The target is the UPF0346 protein STER_0477 from Streptococcus thermophilus: MRKSFYTWLMAQRNPKSNEPVAILADLAFEDSTFPKHTDDFEEVSRYLEDHASFSFNLGQFDQIWEDYLAH

The starting binder is a nanobody of 125 residues: QVQLVESGGGSVQAGGSLRLSCAASGSISSIKMMGWFRQAPGKEREGVAALIVNSDFTYYADSVKGRFTVSLDNAKNTVYLQMNSLKPEDTALYYCAAGLRLSFRLGEVEAYNYWGQGTQVTVSA

Computed backbone of the complex, before any changes:
Amino acid sequence: MRKSFYTWLMAQRNPKSNEPVAILADLAFEDSTFPKHTDDFEEVSRYLEDHASFSFNLGQFDQIWEDYLAH
Amino acid sequence: QVQLVESGGGSVQAGGSLRLSCAASGSISSIKMMGWFRQAPGKEREGVAALIVNSDFTYYADSVKGRFTVSLDNAKNTVYLQMNSLKPEDTALYYCAAGLRLSFRLGEVEAYNYWGQGTQVTVSA
């Protein structure tokens, strides 16, 4: 079984990094309602569209998701 | 501790522009977010714009998208709010805020640890 996106993302946390994946990891860590048990792109994407107020760079999220799928 | 001092408020006719500044001093290395809130008489304080320090992540309220731009000058530790095409509805007391943790949401007041005293913006018809 594939790890959940959240589980993989938490391993990407680095408070000293300015990389988009590290920033997203810290955002998700601080959010108690972030989906923690899914490996579904659409579910995570919908959550971000519904709950994040920041301008979402689709290319950056797509790259983060592809990195998740490769590992 | 962090001190935030806003400036640049004033009165302007509708369609005009103003640029607000917020100078941060003190223990500023731990700041992760900076943002602007506003409050009109009889209304709740609302998030206007914000950014995550050292990143491209920016936040704008729908009512200001395309008219306002938030930016940070790291050398001066100063966040700016460029306000163009101002409307009477933008009249409010504008507050600068700084947070020590990240938030997905623009208007989450609890995410911000330090606040300025506010600068008044008045837009006449």
């Amino acid at each position: 079984m594939r790890k959940s996106f959240y589980t993989w993302l938490m391993a990407q946390r680095n408070p000293k990094s300015n990389e988009p994946v590290a920033i997203l990891a810290d955002l998700a860590f601080e959010d108690s309602t972030f989906p923690k048990h899914t490996d579904d792109f659409e579910e995570v994407s919908r959550y971000l569209e519904d709950h994040a107020s920041f301008s979402f760079n689709l290319g950056q999220f797509d790259q983060i998701w592809e990195d998740y799928l490769a590992h | 501790q962090v001190q935030l001092v806003e400036s640049g408020g004033g009165s302007v006719q509708a369609g005009g522009s103003l640029r607000l500044s917020c100078a941060a001093s003190g223990s500023i290395s731990s700041i992760k977010m900076m943002g602007w809130f506003r409050q009109a008489p009889g209304k709740e304080r609302e998030g206007v714009a914000a950014l995550i320090v050292n990143s491209d992540f920016t936040y704008y309220a729908d009512s200001v998208k395309g008219r306002f731009t938030v930016s940070l000058d790291n050398a001066k530790n100063t966040v700016y709010l460029q306000m163009n095409s101002l409307k009477p509805e933008d009249t409010a007391l504008y507050y600068c805020a700084a947070g020590l943790r990240l938030s997905f949401r623009l208007g989450e007041v609890e995410a911000y640890n330090y606040w300025g005293q506010g600068t008044q913006v008045t837009v006449s018809a």

The site combines a helical surface of the target, including I23, L24, L27 and A28, with a loop running from A52 to N57. The nanobody meets it through CDR2 and CDR3. Numbering is sequential along each chain, with no antibody scheme, and substitutions are always in the binder. Every structure and binding outcome here is a computed prediction, with nothing measured. Each design is compared with the parent, the best design up to that point.

The first design makes Y59->L in CDR2, where the tyrosine rests against target S53 and F54. With Y59->L, the binder is predicted to grip the target worse. No reliable pose emerges, so the new contacts are unknown, but leucine may be a poor replacement for a flat ring against this loop.

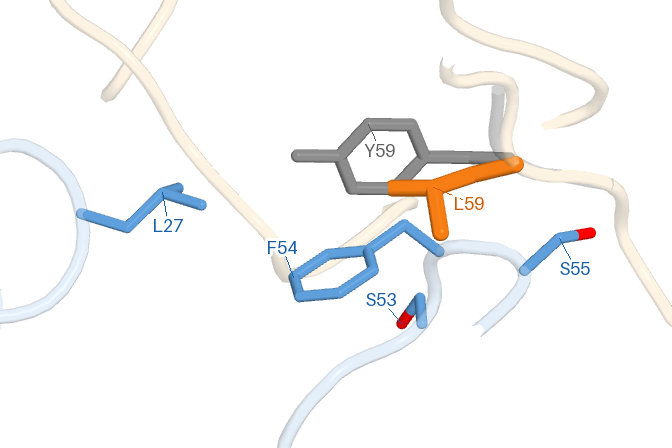
Y59->L, laid onto the parent's pose near target L27, S53, F54 and S55, with the old side chain gray, the new one orange and target residues blue. Dashes in these pictures mark polar contacts in a single prediction; the text follows the consensus of the predictions, so the two can differ.

Y59->F changes the same tyrosine, removing only its hydroxyl. It is expected to weaken binding, and again the placement is uncertain. A ring alone is apparently not enough, although the parent shows no hydrogen bond from the hydroxyl that would explain why.

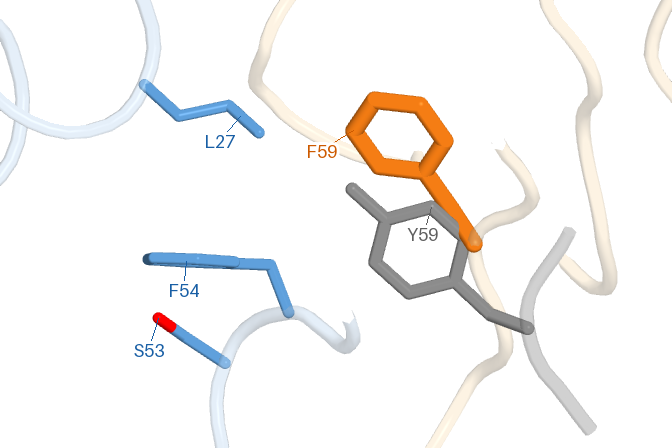
Y59->F beside target L27, S53 and F54.

G107->H adds a side chain at a CDR3 position with no consistent target contact. Carrying it, the binder is predicted to be stronger than the parent. The histidine lies against target S53, binder F104 gains another hydrogen bond to that serine, and binder L106 reaches target F54. Binder R101 also turns its contact with target E30 into a salt bridge. Replacing a flexible glycine may steady CDR3 as well as add surface. This design becomes the parent.

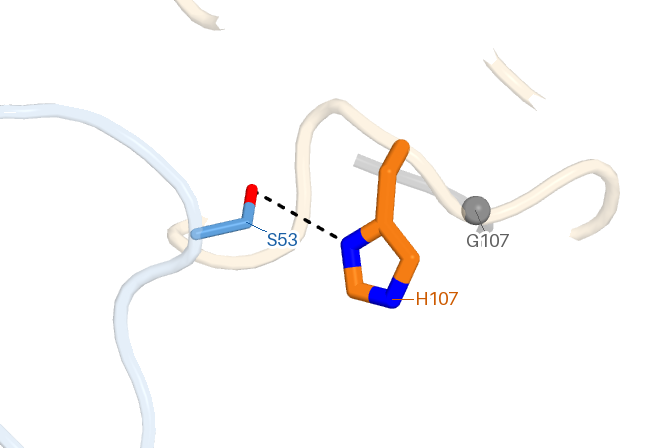
G107->H beside target S53.

Next comes F57->W + T58->L + L106->I. Binder F57 covers target P20, I23, L27, F54 and F56, T58 grazes target F54, and L106 touches that ring while its backbone bonds to target S53. With these substitutions, the modelled grip improves. W57 keeps the hydrophobic contacts and adds a hydrogen bond to target Q60, which phenylalanine's ring cannot donate. L58 stays peripheral and I106 behaves like the leucine. Tryptophan is a plausible source of the gain, but it is not isolated, and all three substitutions carry forward.

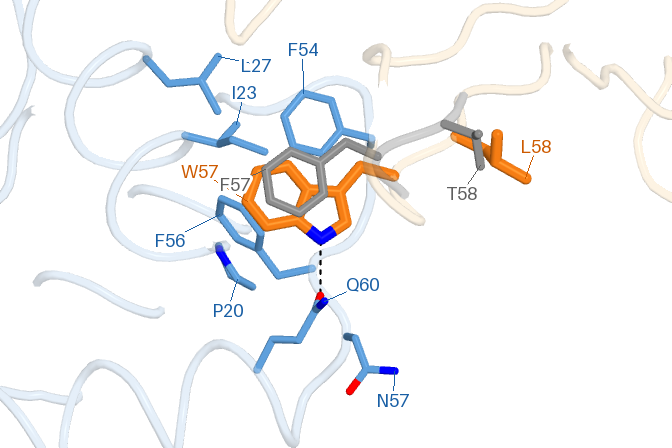
F57->W and T58->L with target P20, I23, L27, F54, F56, N57 and Q60.

In Y59->N + S103->M + F104->N, binder Y59 starts against target S53, and S103 only brushes target L27 and F54. Binder F104 sits in a pocket formed by target L24, L27, A28, D31, F34, L48, A52 and F54. The combination is expected to weaken binding greatly, and it yields no dependable pose. A small polar amide in that mostly hydrophobic pocket is a likely cost, though Y59 has already proved sensitive too.

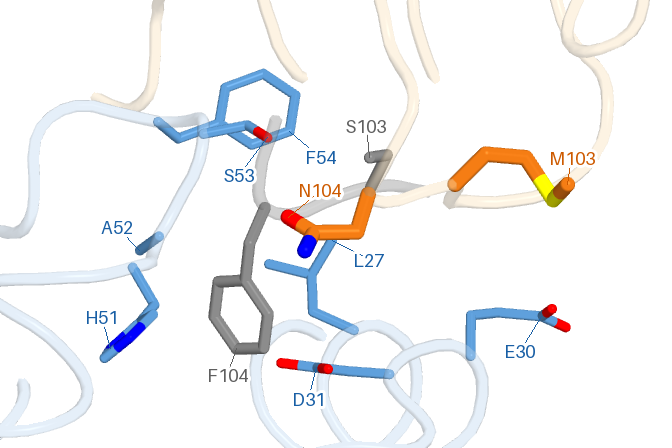
F104->N and S103->M near target L27, E30, D31, H51, A52, S53 and F54.

I106->H replaces a side chain that leans on target F54, at a position whose backbone bonds to target S53. Carrying it, the binder is predicted to be far weaker than the parent. The complex cannot be placed with confidence. Leucine and isoleucine both fit here, which suggests that a polar ring suits this spot poorly.

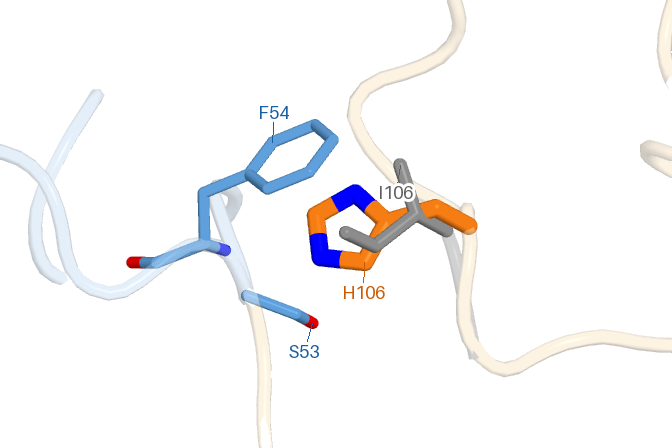
I106->H beside target S53 and F54.

I52->L + S55->G alters CDR2, where I52 contacts target L27 and F54 and binder S55 skims target I23. With this pair, the computed grip is worse. L52 only grazes target I23 and L27, and G55 has no steady contact, although binder R105 now rests on target H51. Moving the branch from isoleucine's position to leucine's may spoil the fit, or glycine may loosen the loop.

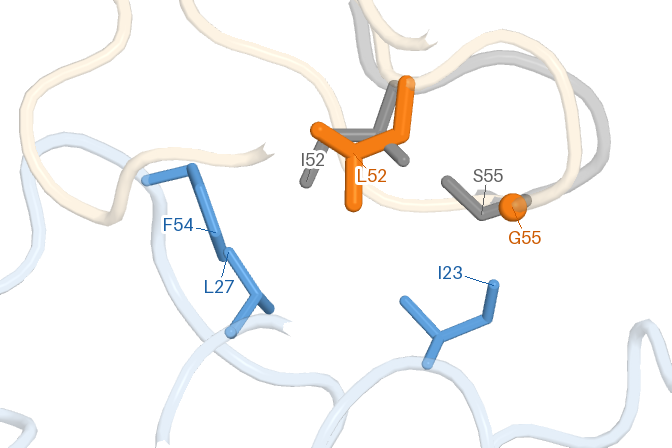
I52->L and S55->G near target I23, L27 and F54.

F104->L + R105->G changes the pocket phenylalanine and the arginine that hydrogen-bonds to the backbone of target H51. It is expected to weaken binding sharply. L104 keeps its backbone bonds to target S53 and touches target H51, but loses target L24, A28, F34 and L48. G105 cannot make the arginine's bond. An underfilled pocket, the lost bond or both could be responsible.

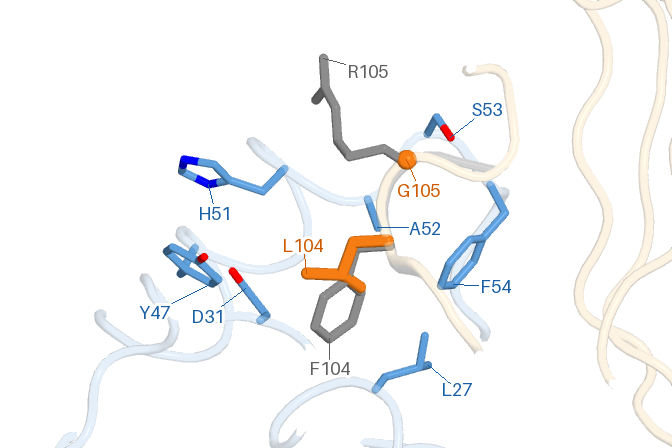
F104->L and R105->G with target L27, D31, Y47, H51, A52, S53 and F54.

L102->Y + F104->V pairs another pocket substitution with one at the leucine lying across target D26 and L27. Carrying both, the binder is predicted to be much weaker than the parent, with no trustworthy pose. Valine is probably too short for the pocket, and the effect of the tyrosine cannot be separated from it.

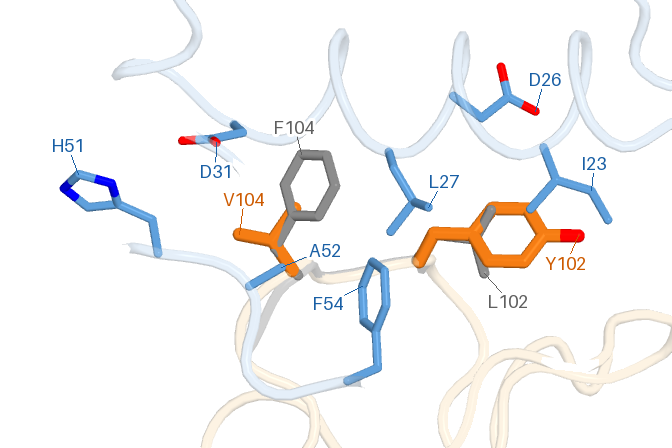
F104->V and L102->Y near target I23, D26, L27, D31, H51, A52 and F54.

L58->F + F104->Y + R105->S replaces a light contact with target F54 and S55, the pocket ring, and the side chain bonded to target H51. With these, the binder is predicted to grip far worse, and its position is unresolved. The pocket may have neither room nor a partner for a hydroxyl, but the other two substitutions could also contribute.

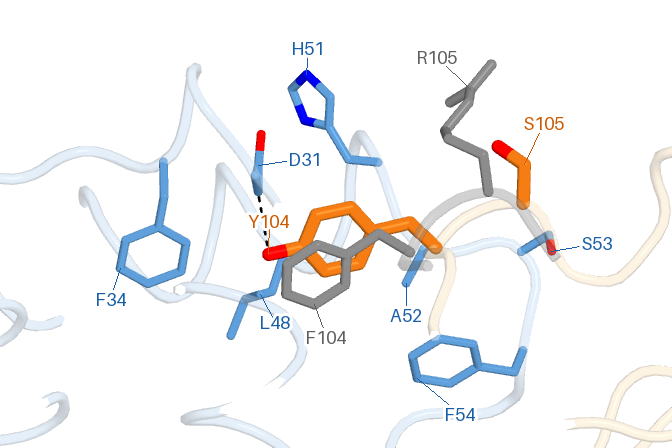
F104->Y and R105->S near target D31, F34, L48, H51, A52, S53 and F54.

F104->M + H107->Y changes the pocket residue along with the histidine, which in the parent both touches and hydrogen-bonds to target S53. The pair is expected to weaken binding considerably. M104 reaches target F34 and L48 but misses L24 and A28. Y107 touches the serine without bonding to it, and binder I106 loses target F54. A flexible chain seems to fill the pocket less well than a ring, though the lost bond may matter as well.

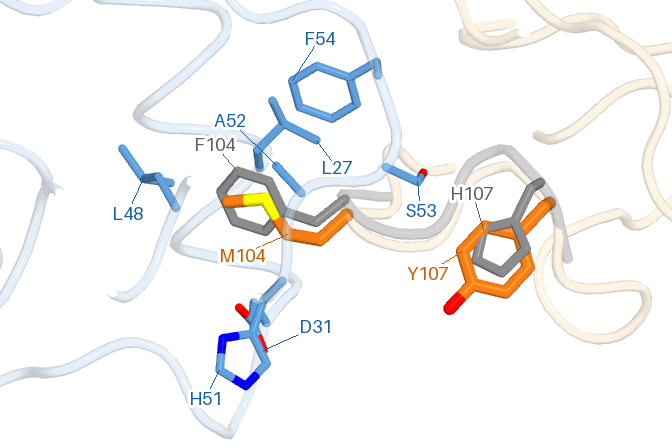
F104->M and H107->Y with target L27, D31, L48, H51, A52, S53 and F54.

N54->D + D56->R + L58->F works along the edge of CDR2. Binder N54 rests on target N18, D56 brushes target Q60, and L58 brushes target F54 and S55. Carrying these, the binder is far weaker than the parent in the prediction. D54 keeps only a faint contact, R56 has no steady partner, F58 adds nothing, and binder I52 loses target L27. The rearranged charges may disturb the loop, but these modest contact changes do not fully explain so large a drop.

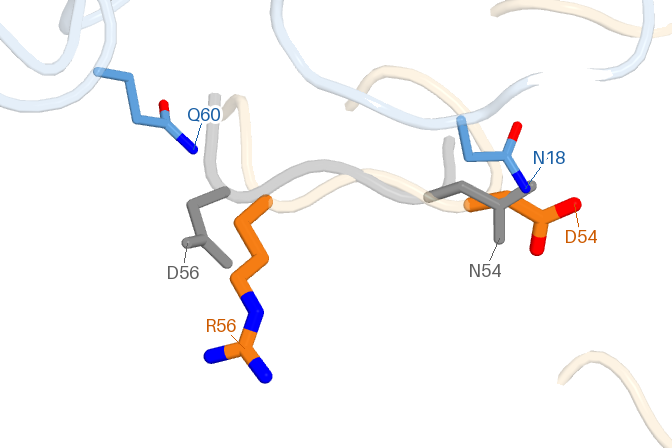
N54->D and D56->R near target N18 and Q60.

L58->Y + S103->W puts large aromatics at two lightly engaged positions, the first near target F54 and S55 and the second near target L27 and F54. With both, the modelled grip is worse. Y58 makes a backbone hydrogen bond with target S55, which needs no particular side chain, and W103 still only grazes its neighbours. The extra bulk finds little to hold, though the contacts show no clear cause for the loss.

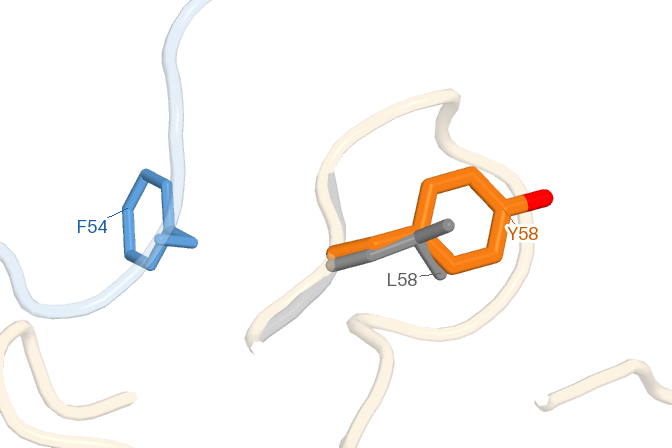
L58->Y beside target F54.

R105->K + I106->F changes the residues that bond to the backbone of target H51 and lean on target F54, respectively. It is expected to weaken binding severely. Yet K105 keeps the bond, and F106 keeps its predecessor's contacts while also lying against target S53. Binder I52 does lose target F54, so the larger ring may crowd that area. The contacts explain little here, but neither ring tried at 106 has appeared in an improved design.

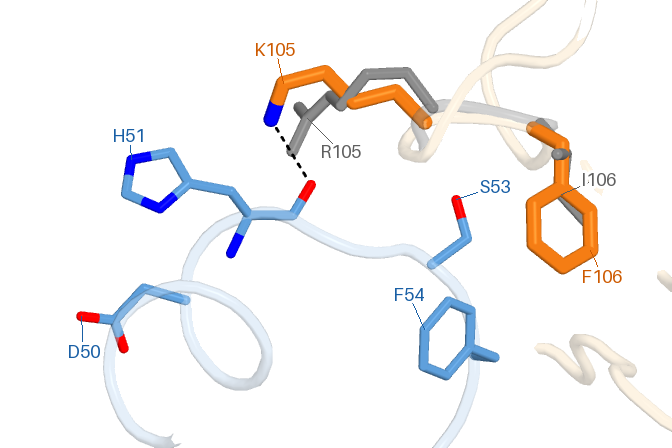
I106->F and R105->K with target D50, H51, S53 and F54.

N54->H + N113->D combines a substitution at the residue resting on target N18 with one at a CDR3 position that has no steady contact. Carrying them, the binder is predicted to be stronger than the parent. H54 still rests on target N18, and D113 remains unengaged. The contacts do not account for the gain, which could come from a broader surface at 54 or an indirect effect of the new charge. Both substitutions pass into the new parent.

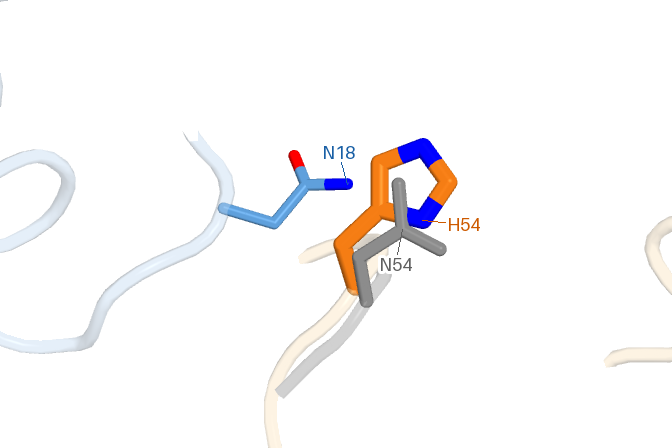
N54->H beside target N18.

F104->L is now made alone, in a parent whose phenylalanine touches target F56 as well as the rest of the pocket. With it, the binder is predicted to grip far worse. Leucine keeps the backbone bonds to target S53 and picks up H51, but loses target L24, A28, F34 and F56. This isolates position 104 and suggests that hydrophobicity is insufficient without the reach and shape of the phenyl ring.

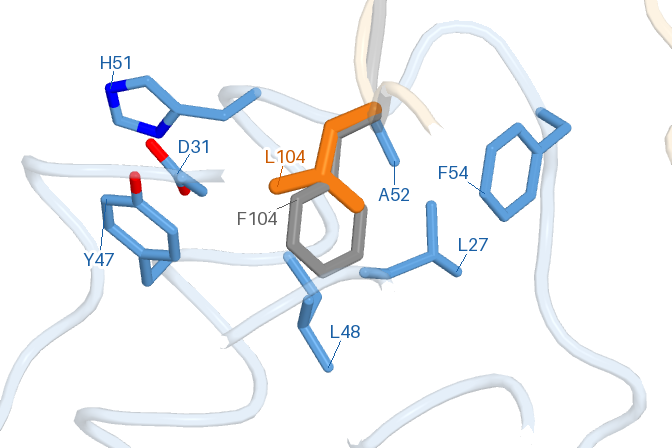
F104->L with target L27, D31, Y47, L48, H51, A52 and F54.

W57->F + H107->G restores two starting residues. The tryptophan covers the patch around target I23 and bonds to target Q60, while the histidine bonds to target S53. The reversal is expected to weaken binding greatly. F57 loses target Q60 and L27, and G107 just brushes the serine. Binder I106 also loses its backbone bond to target S53, and F104 loses target F56. This fits a role for H107 in supporting its neighbours, although the tryptophan's share remains unknown.

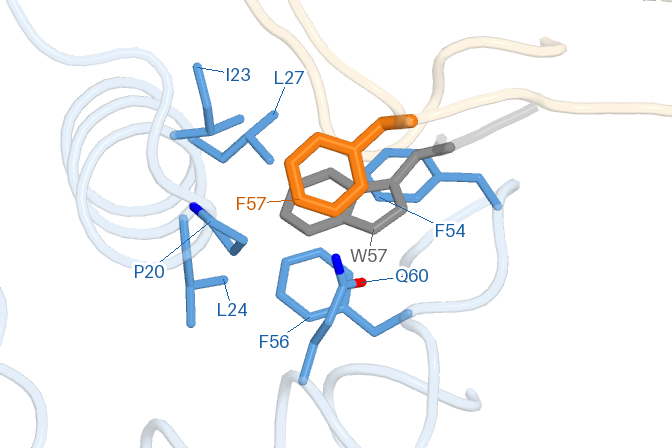
W57->F with target P20, I23, L24, L27, F54, F56 and Q60.

I52->L + S55->W returns to the isoleucine on target L27 and F54 and the serine skimming target I23. Carrying this pair, the binder is predicted to be much weaker than the parent. W55 reaches target P20, I23 and Q60, while L52 keeps only target F54. Elsewhere, binder W57 loses target P20, L102 loses target D26, and F104 loses target A28. The new ring seems to gain its contacts by displacing established ones, though L52 may share the blame.

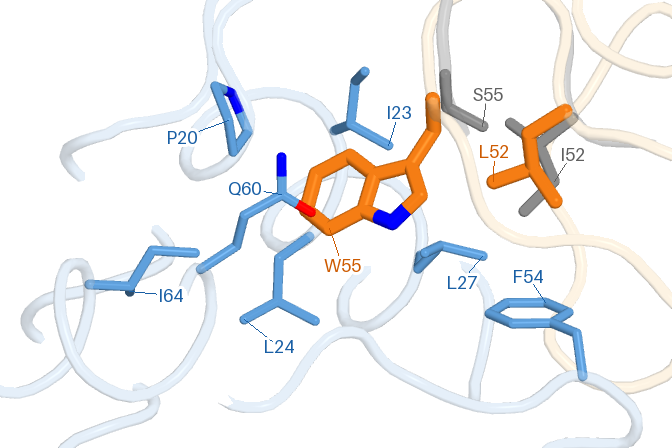
I52->L and S55->W with target P20, I23, L24, L27, F54, Q60 and I64.

S55->T + L102->Y changes that same serine and the leucine across target D26 and L27. With these substitutions, the binder is predicted to grip better. T55 makes a fuller contact with target I23, and Y102 extends to I23 while keeping D26 and L27. Binder D56 also gains a hydrogen bond to target N57. An added methyl and a broad ring plausibly cover the helix better, though neither is isolated. The result also points to valine as the main problem in L102->Y + F104->V. Both substitutions are kept.

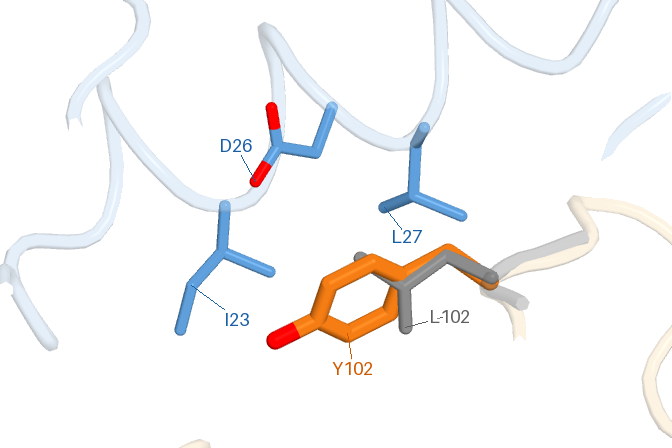
L102->Y with target I23, D26 and L27.

That design is the best overall, with a confidently modelled interface and far stronger predicted binding than the start. It carries N54->H + S55->T + F57->W + T58->L + L102->Y + L106->I + G107->H + N113->D.

Its sequence is: QVQLVESGGGSVQAGGSLRLSCAASGSISSIKMMGWFRQAPGKEREGVAALIVHTDWLYYADSVKGRFTVSLDNAKNTVYLQMNSLKPEDTALYYCAAGLRYSFRIHEVEAYDYWGQGTQVTVSA

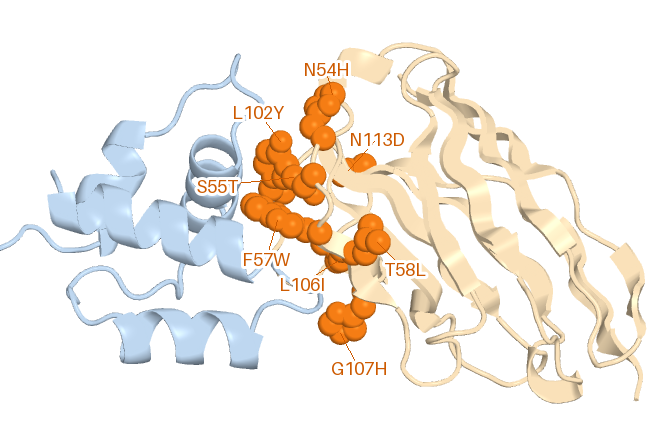
The final complex, with the target pale blue, the binder pale orange and side chains that differ from the start as orange spheres.

The predictions favor a binder anchored by F104 in the pocket lined by target L24, L27, A28, F34, L48 and F54. Every design that replaces it fares far worse, although only leucine is tested alone. Around it, they favor CDR3 backbone bonds to target S53, an aliphatic residue at 106 against target F54, and histidine at 107 against the serine. On the surface around target I23, the favored set is W57, which also bonds to target Q60, with a compact T55 and an aromatic Y102. Binder Y59 is best kept with its hydroxyl, and on less direct evidence so are I52 and R105.

The predictions argue against shrinking the pocket residue or making it polar, and against rings at 106. Large aromatics at 55, 58 and 103 and the charge changes in CDR2 also fare poorly, though only in combinations. Added contact appears to help when it leaves the existing pocket contacts and backbone bonds in place.